Designing a minibinder against the diversity-generating retroelement protein Avd

Target, bacterial Avd: MNESPIYSRTYDFVAWLLPQAIKFPRAYRFTLAERVQRRALDFQETLVAAGLERGNWRAVRLREADTQLAQLRQTLRLCQELGLLTLRQYEHAAERLAEIGRLLGGWQKKLEATGSADGARRRVEQQSQELPRRLPEQEPPDEL

Starting minibinder: QDVYDLSDEELEKKVDEQAKQALKGGLLKNFTEEEFKRLFRKLMKLSKKFEKNGGYTKEELKEEKSVLKEFESKLAQ

Predicted structure:
Amino acid sequence: MNESPIYSRTYDFVAWLLPQAIKFPRAYRFTLAERVQRRALDFQETLVAAGLERGNWRAVRLREADTQLAQLRQTLRLCQELGLLTLRQYEHAAERLAEIGRLLGGWQKKLEATGSADGARRRVEQQSQELPRRLPEQEPPDEL
Amino acid sequence: QDVYDLSDEELEKKVDEQAKQALKGGLLKNFTEEEFKRLFRKLMKLSKKFEKNGGYTKEELKEEKSVLKEFESKLAQ
């Protein structure tokens, strides 16, 4: 599908990464390899959720995705330090995640600009502690 | 597998080599060399037990998860 580049970049990255984790030695398969796979898939799922949400709920999802991306980077650094990914593989992953991170930051920036008038009032009041609610009508992100 | 058949001496040599490589790369700013060696040695010993026994006990699995969590916590700094 010709959707936002963040989705295709993330799909391509996950499709590359999962076979690498499957190749880890058996001792790591049910711990570190599973952790790598889970964090990559959770990040992708959070991006999908952000596409289905709007307003404050989308913003919450995008912040969650940003945290998950940082956690994914840390897990991949550990894999490289333990010799489970080569330095070349780690550098490839880091470059792909840096590109995805720039797309995510751009999405967050555009969302803030769209709500600037309401955003000024909300910055004064601080972010609500309410849980995000699903909306019955949602549109795909137009910038993605 | 030959990596998991290491003698205690060979294992310690590999731990030393891996620690020096990791410190040279600068990714261990939040670790001392000895902290890295201690955690990596634990993982190597657990991996040897896994290969010898064909799996982990519940306690060994818990230990590996704890070691991995400690590594990630330090890297998050």

Every structure and every effect on binding described here is predicted by computation, not measured.

Step 1. D2E+F50Y edits the binder's N-terminal loop and helix 2. Asp2 has no lasting contact with the target, while Phe50 rests against target Arg26 and Ala27. The modelled interaction gets weaker, and the starting design stays the running best. The variant cannot be placed reliably on the target, so it is unclear whether the longer acid or the added hydroxyl is responsible.

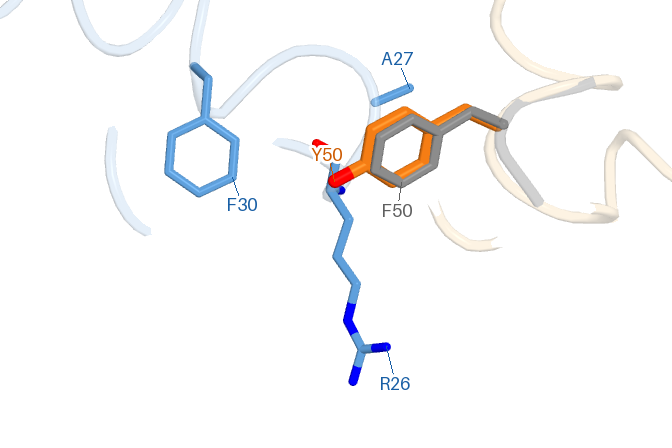
F50Y laid onto the earlier pose, with the old side chain in gray, the new one in orange and target Arg26, Ala27 and Phe30 in blue. In every panel, a dashed line is a polar contact in that particular model; the description keeps to bonds found in a majority of the models.

Step 2. V3M+M44F enlarges two hydrophobic binder residues, Val3 in the N-terminal loop and Met44 in helix 2, neither of which touches the target consistently. This variant is less likely to bind, by the model, and is dropped. Its position is uncertain, leaving no contacts to explain the loss.

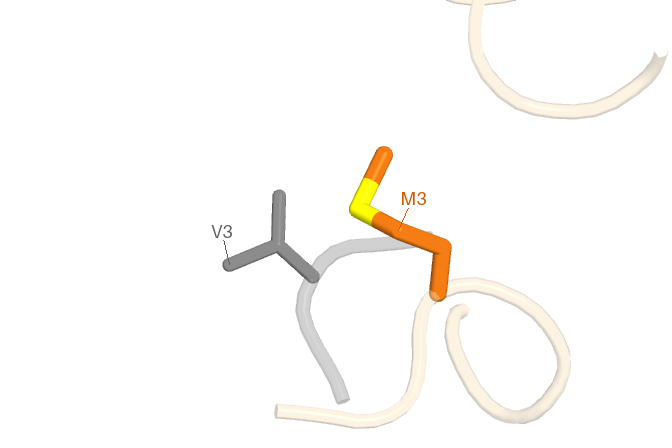
V3M laid onto the earlier pose, with no target residue close enough to draw.

Step 3. K14L replaces a charged side chain in binder helix 1 with a hydrophobic one. Lys14 makes no regular contact with the target. The modelled interaction weakens, so the edit is discarded. No dependable pose emerges and the cause is unclear, though a leucine away from the interface would have little target surface to bury.

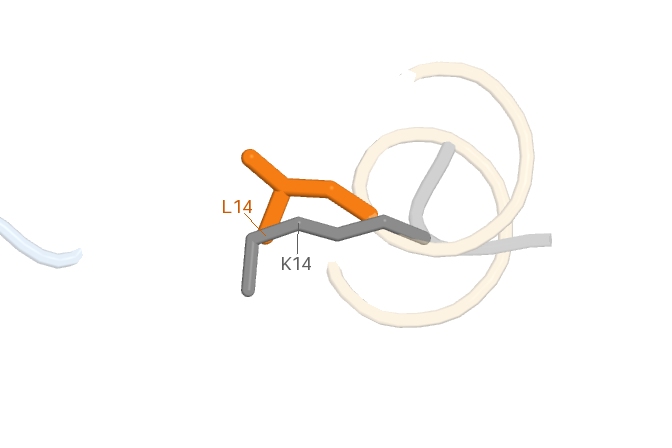
K14L, with no target residue within drawing range.

Step 4. Q21I puts a branched hydrophobic residue further along binder helix 1, where Gln21 has no stable partner on the target. By the model, binding is about as likely as before, and the running best is unchanged. The pose is again uncertain, with no evidence that isoleucine finds anything to pack against.

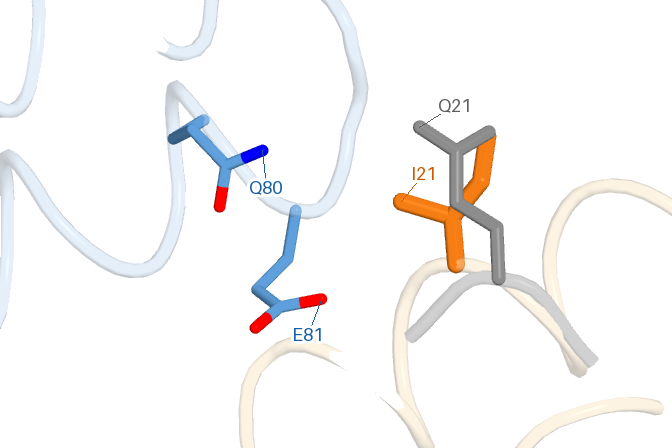
Q21I laid onto the earlier pose, near target Gln80 and Glu81.

Step 5. V3M+M44F+K69D combines the edits of step 2 with a charge reversal in binder helix 3. Val3 and Met44 lack steady contacts, and Lys69 just grazes target Arg35. The modelled interaction gets stronger, and this becomes the running best. Asp69 forms a salt bridge with Arg35, while Met3 packs against target Ala27 and Phe44 brushes it. The binder also shifts. Its Gln18 gains a hydrogen bond to target Tyr28, its Phe36 replaces Phe40 and Leu43 against target Leu82, its Phe40 moves onto Ala27, and its Phe50 leaves target Arg26. The comparison with step 2 points to K69D as the deciding edit in this combination, probably because it turns repulsion from an arginine into attraction.

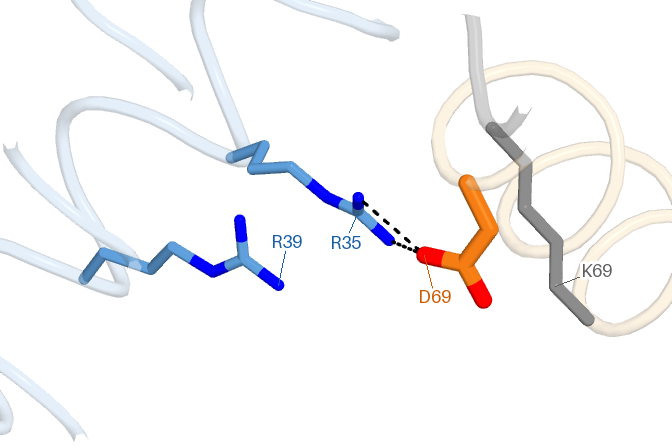
K69D beside target Arg35 and Arg39.

Step 6. Q18F swaps an amide for an aromatic ring in binder helix 1, where Gln18 hydrogen-bonds to target Tyr28. The modelled interaction becomes much weaker, and the glutamine stays. The variant has no reliable pose. Phenylalanine cannot make that hydrogen bond, and its ring may be too bulky for the space.

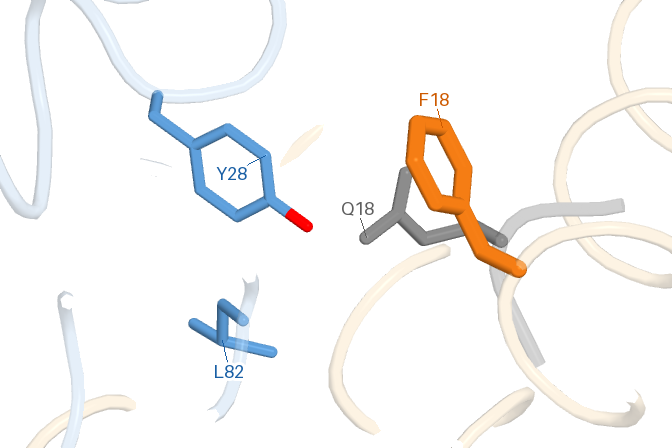
Q18F laid onto the earlier pose, by target Tyr28 and Leu82.

Step 7. E51Y+L75E edits binder helices 2 and 3. Glu51 forms a salt bridge with target Arg26 and lies against target Phe30. Leu75 packs on target Arg77, Leu78 and Glu81, and its backbone hydrogen-bonds to Arg77. The variant is far less likely to bind, by the model, and is set aside without a trustworthy pose. Either edit could be responsible: one removes a charge pair, and the other puts an acid against a leucine and near another acid.

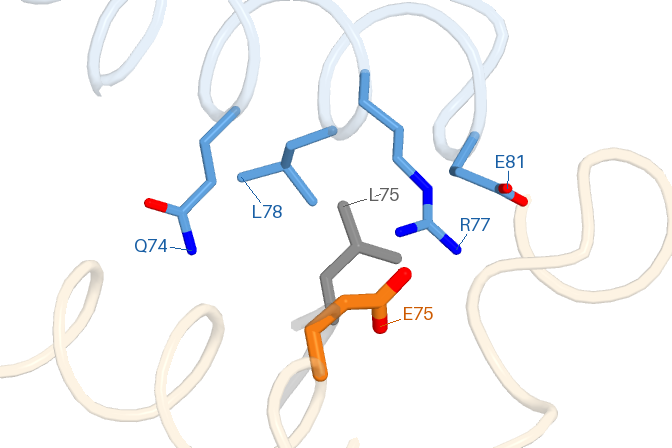
L75E laid onto the earlier pose, among target Gln74, Arg77, Leu78 and Glu81.

Step 8. D69T substitutes a small neutral residue for binder Asp69, the salt-bridge partner of target Arg35. The modelled interaction weakens sharply, so aspartate is retained. The threonine variant finds no clear placement. Together with step 5, this suggests that the position needs a negative charge, and that merely removing the original lysine is not enough.

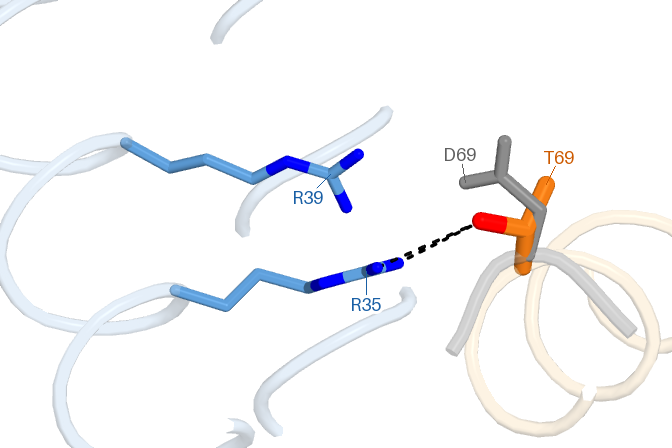
D69T next to target Arg35 and Arg39.

Step 9. F50Y+K65E adds a hydroxyl in binder helix 2 and reverses a charge in helix 3. Phe50 now sits against target Phe30, and Lys65 makes only glancing contact with target Arg35. By the model, the design is more likely to bind, and it takes over as the running best. Tyr50 keeps the packing on Phe30, and Glu65 hydrogen-bonds to Arg35 through its backbone. Replacing another lysine with an acid plausibly suits this positive patch, but the two edits cannot be credited separately. F50Y was also part of the weaker variant in step 1, with a different companion edit and before the pose shifted.

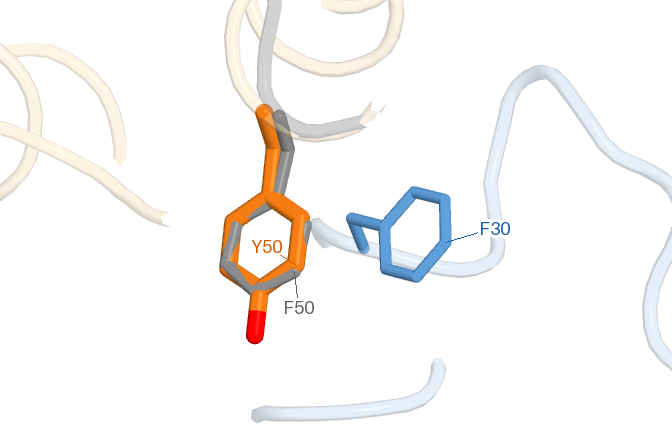
F50Y against target Phe30.

Step 10. E51R reverses the charge of binder Glu51, which packs on target Arg26 and Phe30 and forms a salt bridge with that arginine. A much weaker modelled interaction results, and the edit is rejected. The pose becomes uncertain. The likely cause is that two positive side chains would face each other where opposite charges had paired.

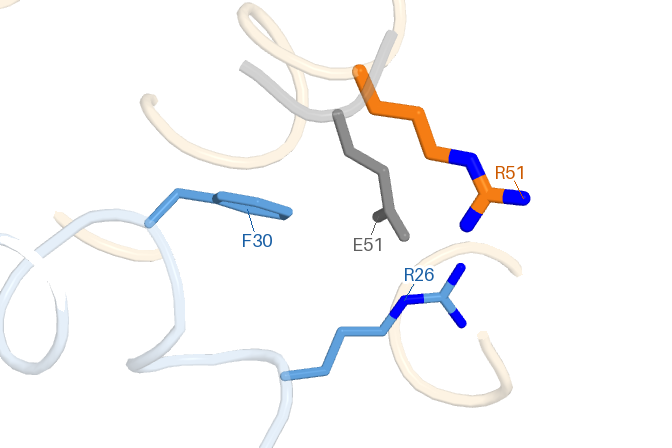
E51R laid onto the earlier pose, by target Arg26 and Phe30.

Step 11. E72M exchanges an acid in binder helix 3 for a neutral side chain of similar length. Glu72 forms salt bridges with target Arg35 and Arg39, and both packs on and hydrogen-bonds to target Gln74 and Thr75, using its backbone for the bond to Gln74. The model makes binding far less likely, and the running best stands. No reliable pose remains. Methionine could fill the space, so the loss probably reflects the missing carboxylate.

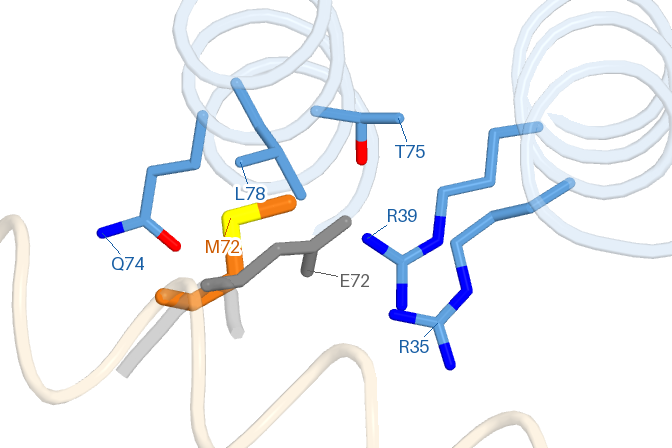
E72M among target Arg35, Arg39, Gln74, Thr75 and Leu78.

Step 12. F71V+E72P edits neighbors in binder helix 3. Phe71 packs against target Leu78, and Glu72 holds the network with target Arg35, Arg39, Gln74 and Thr75. The modelled interaction is far weaker, and neither edit is kept. The variant has no settled placement. Losing the glutamate may be enough, as step 11 suggests, but proline also tends to break helices, and valine may not reach Leu78.

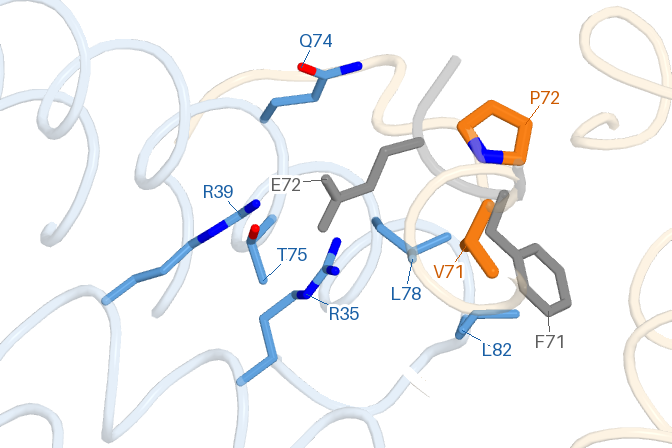
F71V+E72P laid onto the earlier pose, near target Arg35, Arg39, Thr75 and Leu78.

Step 13. L43Y+S47T+E64D edits the binder where it faces the target's Arg26 to Thr31 stretch. In helix 2, Leu43 packs on target Tyr28 and Thr31, while Ser47 touches target Ala27 and hydrogen-bonds to the backbone of Arg26. In helix 3, Glu64 rests on Thr31, close to the like charge of target Glu34. The design becomes much less likely to bind, by the model, and is dropped. With no dependable pose, the cause cannot be assigned. Tyrosine and threonine may crowd a close fit, and aspartate shortens the reach to Thr31 while keeping the negative charge.

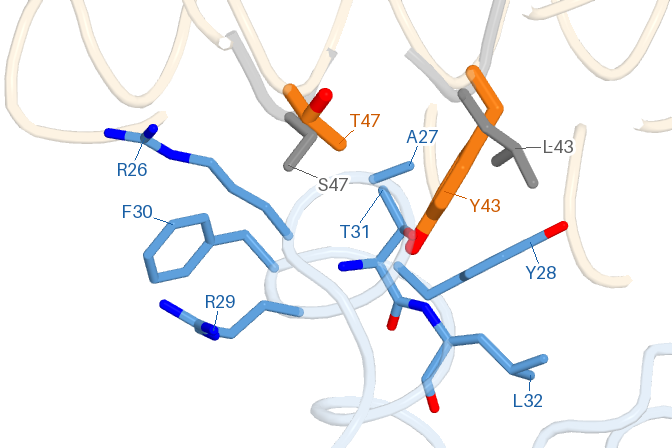
L43Y and S47T laid onto the earlier pose, along the target stretch from Arg26 to Leu32.

Step 14. A76N places a polar side chain at the end of binder helix 3, where Ala76 only skims target Gln74. The modelled interaction is essentially unchanged, and the edit is not carried forward. Asn76 brushes Gln74 and target Arg77 without forming a hydrogen bond, so this position seems too peripheral for the swap to matter.

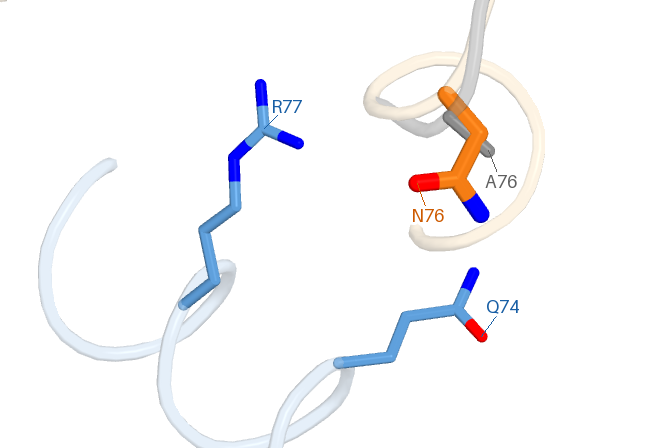
A76N near target Gln74 and Arg77.

Step 15. L27F+E65N enlarges a binder loop residue and neutralizes an acid in helix 3. Leu27 packs on target Glu81 and Leu82, and Glu65 makes a backbone hydrogen bond to target Arg35. The modelled interaction gets weaker, leaving the running best in place. Phe27 still touches Glu81 but loses Leu82, and Asn65 hydrogen-bonds to Arg35 without offering a negative charge. Poorer hydrophobic packing, reduced attraction or both could account for the decline.

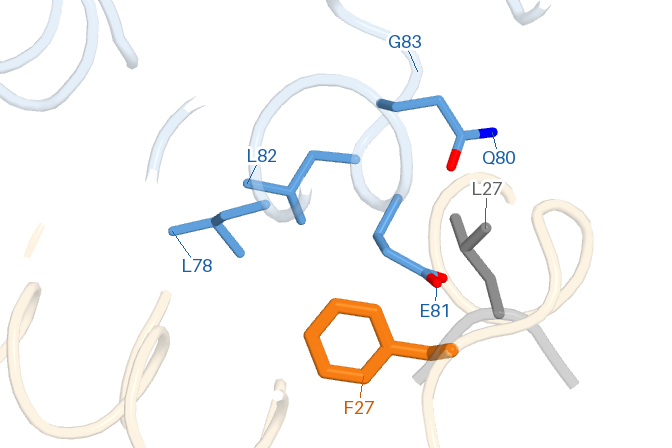
L27F near target Leu78, Glu81 and Leu82.

Step 16. L43Y+L68K+F71R replaces three hydrophobic residues on the binder's contact face. Leu43 lies against target Tyr28 and Thr31, Leu68 against target Leu32 and Arg35, and Phe71 against target Leu78. By the model, the chance of binding falls steeply, and the variant is discarded. It cannot be positioned with confidence. Lysine and arginine would bring positive charge onto hydrophobic surface near the target's own arginines, a likely penalty. L43Y is shared with step 13 but is not tested alone, so its part is unknown.

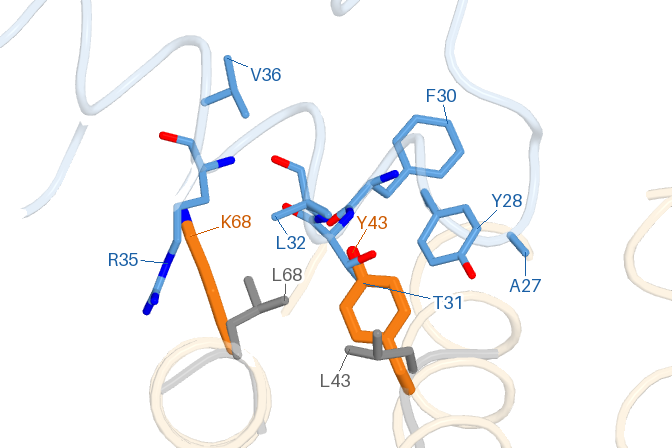
L43Y and L68K laid onto the earlier pose, near target Tyr28, Thr31, Leu32 and Arg35.

Step 17. F40M trades a rigid ring in binder helix 2 for a slimmer, flexible side chain. Phe40 packs on target Ala27 and Tyr28. The modelled interaction gets much stronger, making this the running best. Met40 gives up Ala27 but stays on Tyr28, and binder Phe44, one helical turn away, now packs on Tyr28 too. The methionine probably leaves room for that ring to settle against the tyrosine.

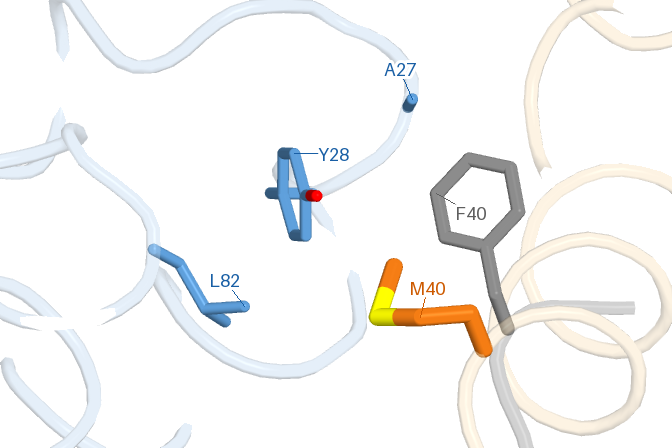
F40M beside target Ala27, Tyr28 and Leu82.

Step 18. D2E lengthens an acid in the binder's N-terminal loop, where Asp2 now forms a salt bridge with target Arg26. The design is about equally likely to bind, by the model, and Asp2 is kept. Glu2 preserves the salt bridge and adds packing on Arg26, while binder Tyr56 loses its hydrogen bond to the backbone of target Phe30. Either acid appears to serve, and the gain and loss may cancel.

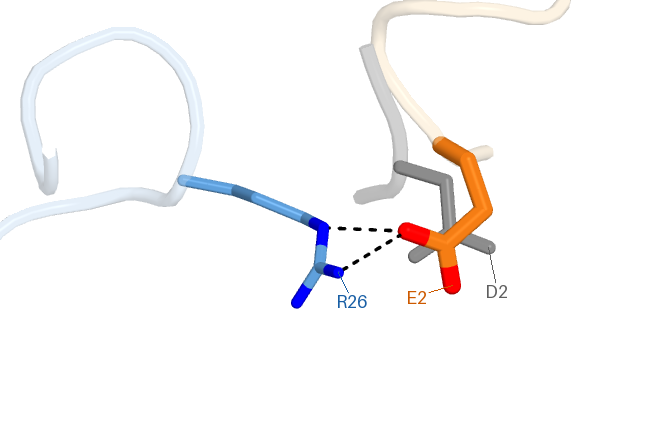
D2E beside target Arg26.

Step 19. Y56W installs a larger aromatic residue in the loop between binder helices 2 and 3, where Tyr56 hydrogen-bonds to the backbone of target Phe30. The modelled interaction strengthens, and the variant becomes the running best. Trp56 packs on target Phe30 and Thr31. Elsewhere, binder Ser47 loses its hydrogen bond to the backbone of target Arg26, and binder Glu65 loses a salt bridge with target Arg38. The broad indole ring apparently buries enough surface to outweigh the lost polar contacts.

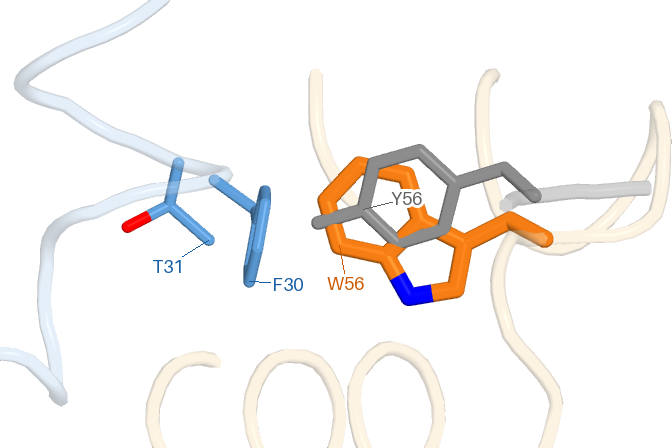
Y56W against target Phe30 and Thr31.

The best design overall is the one from step 19, carrying V3M+F40M+M44F+F50Y+Y56W+K65E+K69D. Its modelled interaction is much stronger than that of the starting design, and its interface is predicted with confidence.

Final minibinder: QDMYDLSDEELEKKVDEQAKQALKGGLLKNFTEEEFKRLMRKLFKLSKKYEKNGGWTKEELKEEESVLDEFESKLAQ

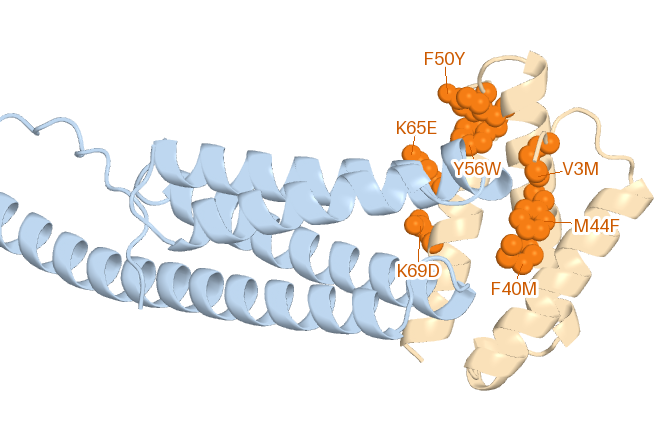
The whole final complex, with the target in pale blue, the binder in pale orange and the side chains that differ from the start as orange spheres.

Against Avd, the predictions favor acids facing the target's arginines. Binder Asp69 pairs with target Arg35, binder Glu72 with Arg35 and Arg39, and binder Glu51 with Arg26. A single edit that removes or reverses any of these charges greatly weakens the modelled interaction. Glutamate also appears to suit binder position 65, though the evidence comes only from paired edits.

The predictions also favor well-fitted hydrophobic packing over target Ala27, Tyr28, Phe30 and Thr31. Binder Met3, Met40, Leu43, Phe44, Tyr50 and Trp56 cover this surface, with flexible methionine preferred at position 40 and broad tryptophan at 56. Polar support comes from binder Gln18, which hydrogen-bonds to target Tyr28 and the backbone of Leu82, and from binder Ser47, which bonds to the backbone of target Ala27. Binder Leu68 covers target Leu32, Phe71 and Leu75 cover target Leu78, and Phe36 covers target Leu82. These are best left hydrophobic, although none is tested alone.

The edits to avoid, by the model, are those that put positive or neutral residues in place of the key acids, or an aromatic ring in place of binder Gln18. Charges on the hydrophobic contacts and proline within helix 3 also look unfavorable, though they appear only in combinations.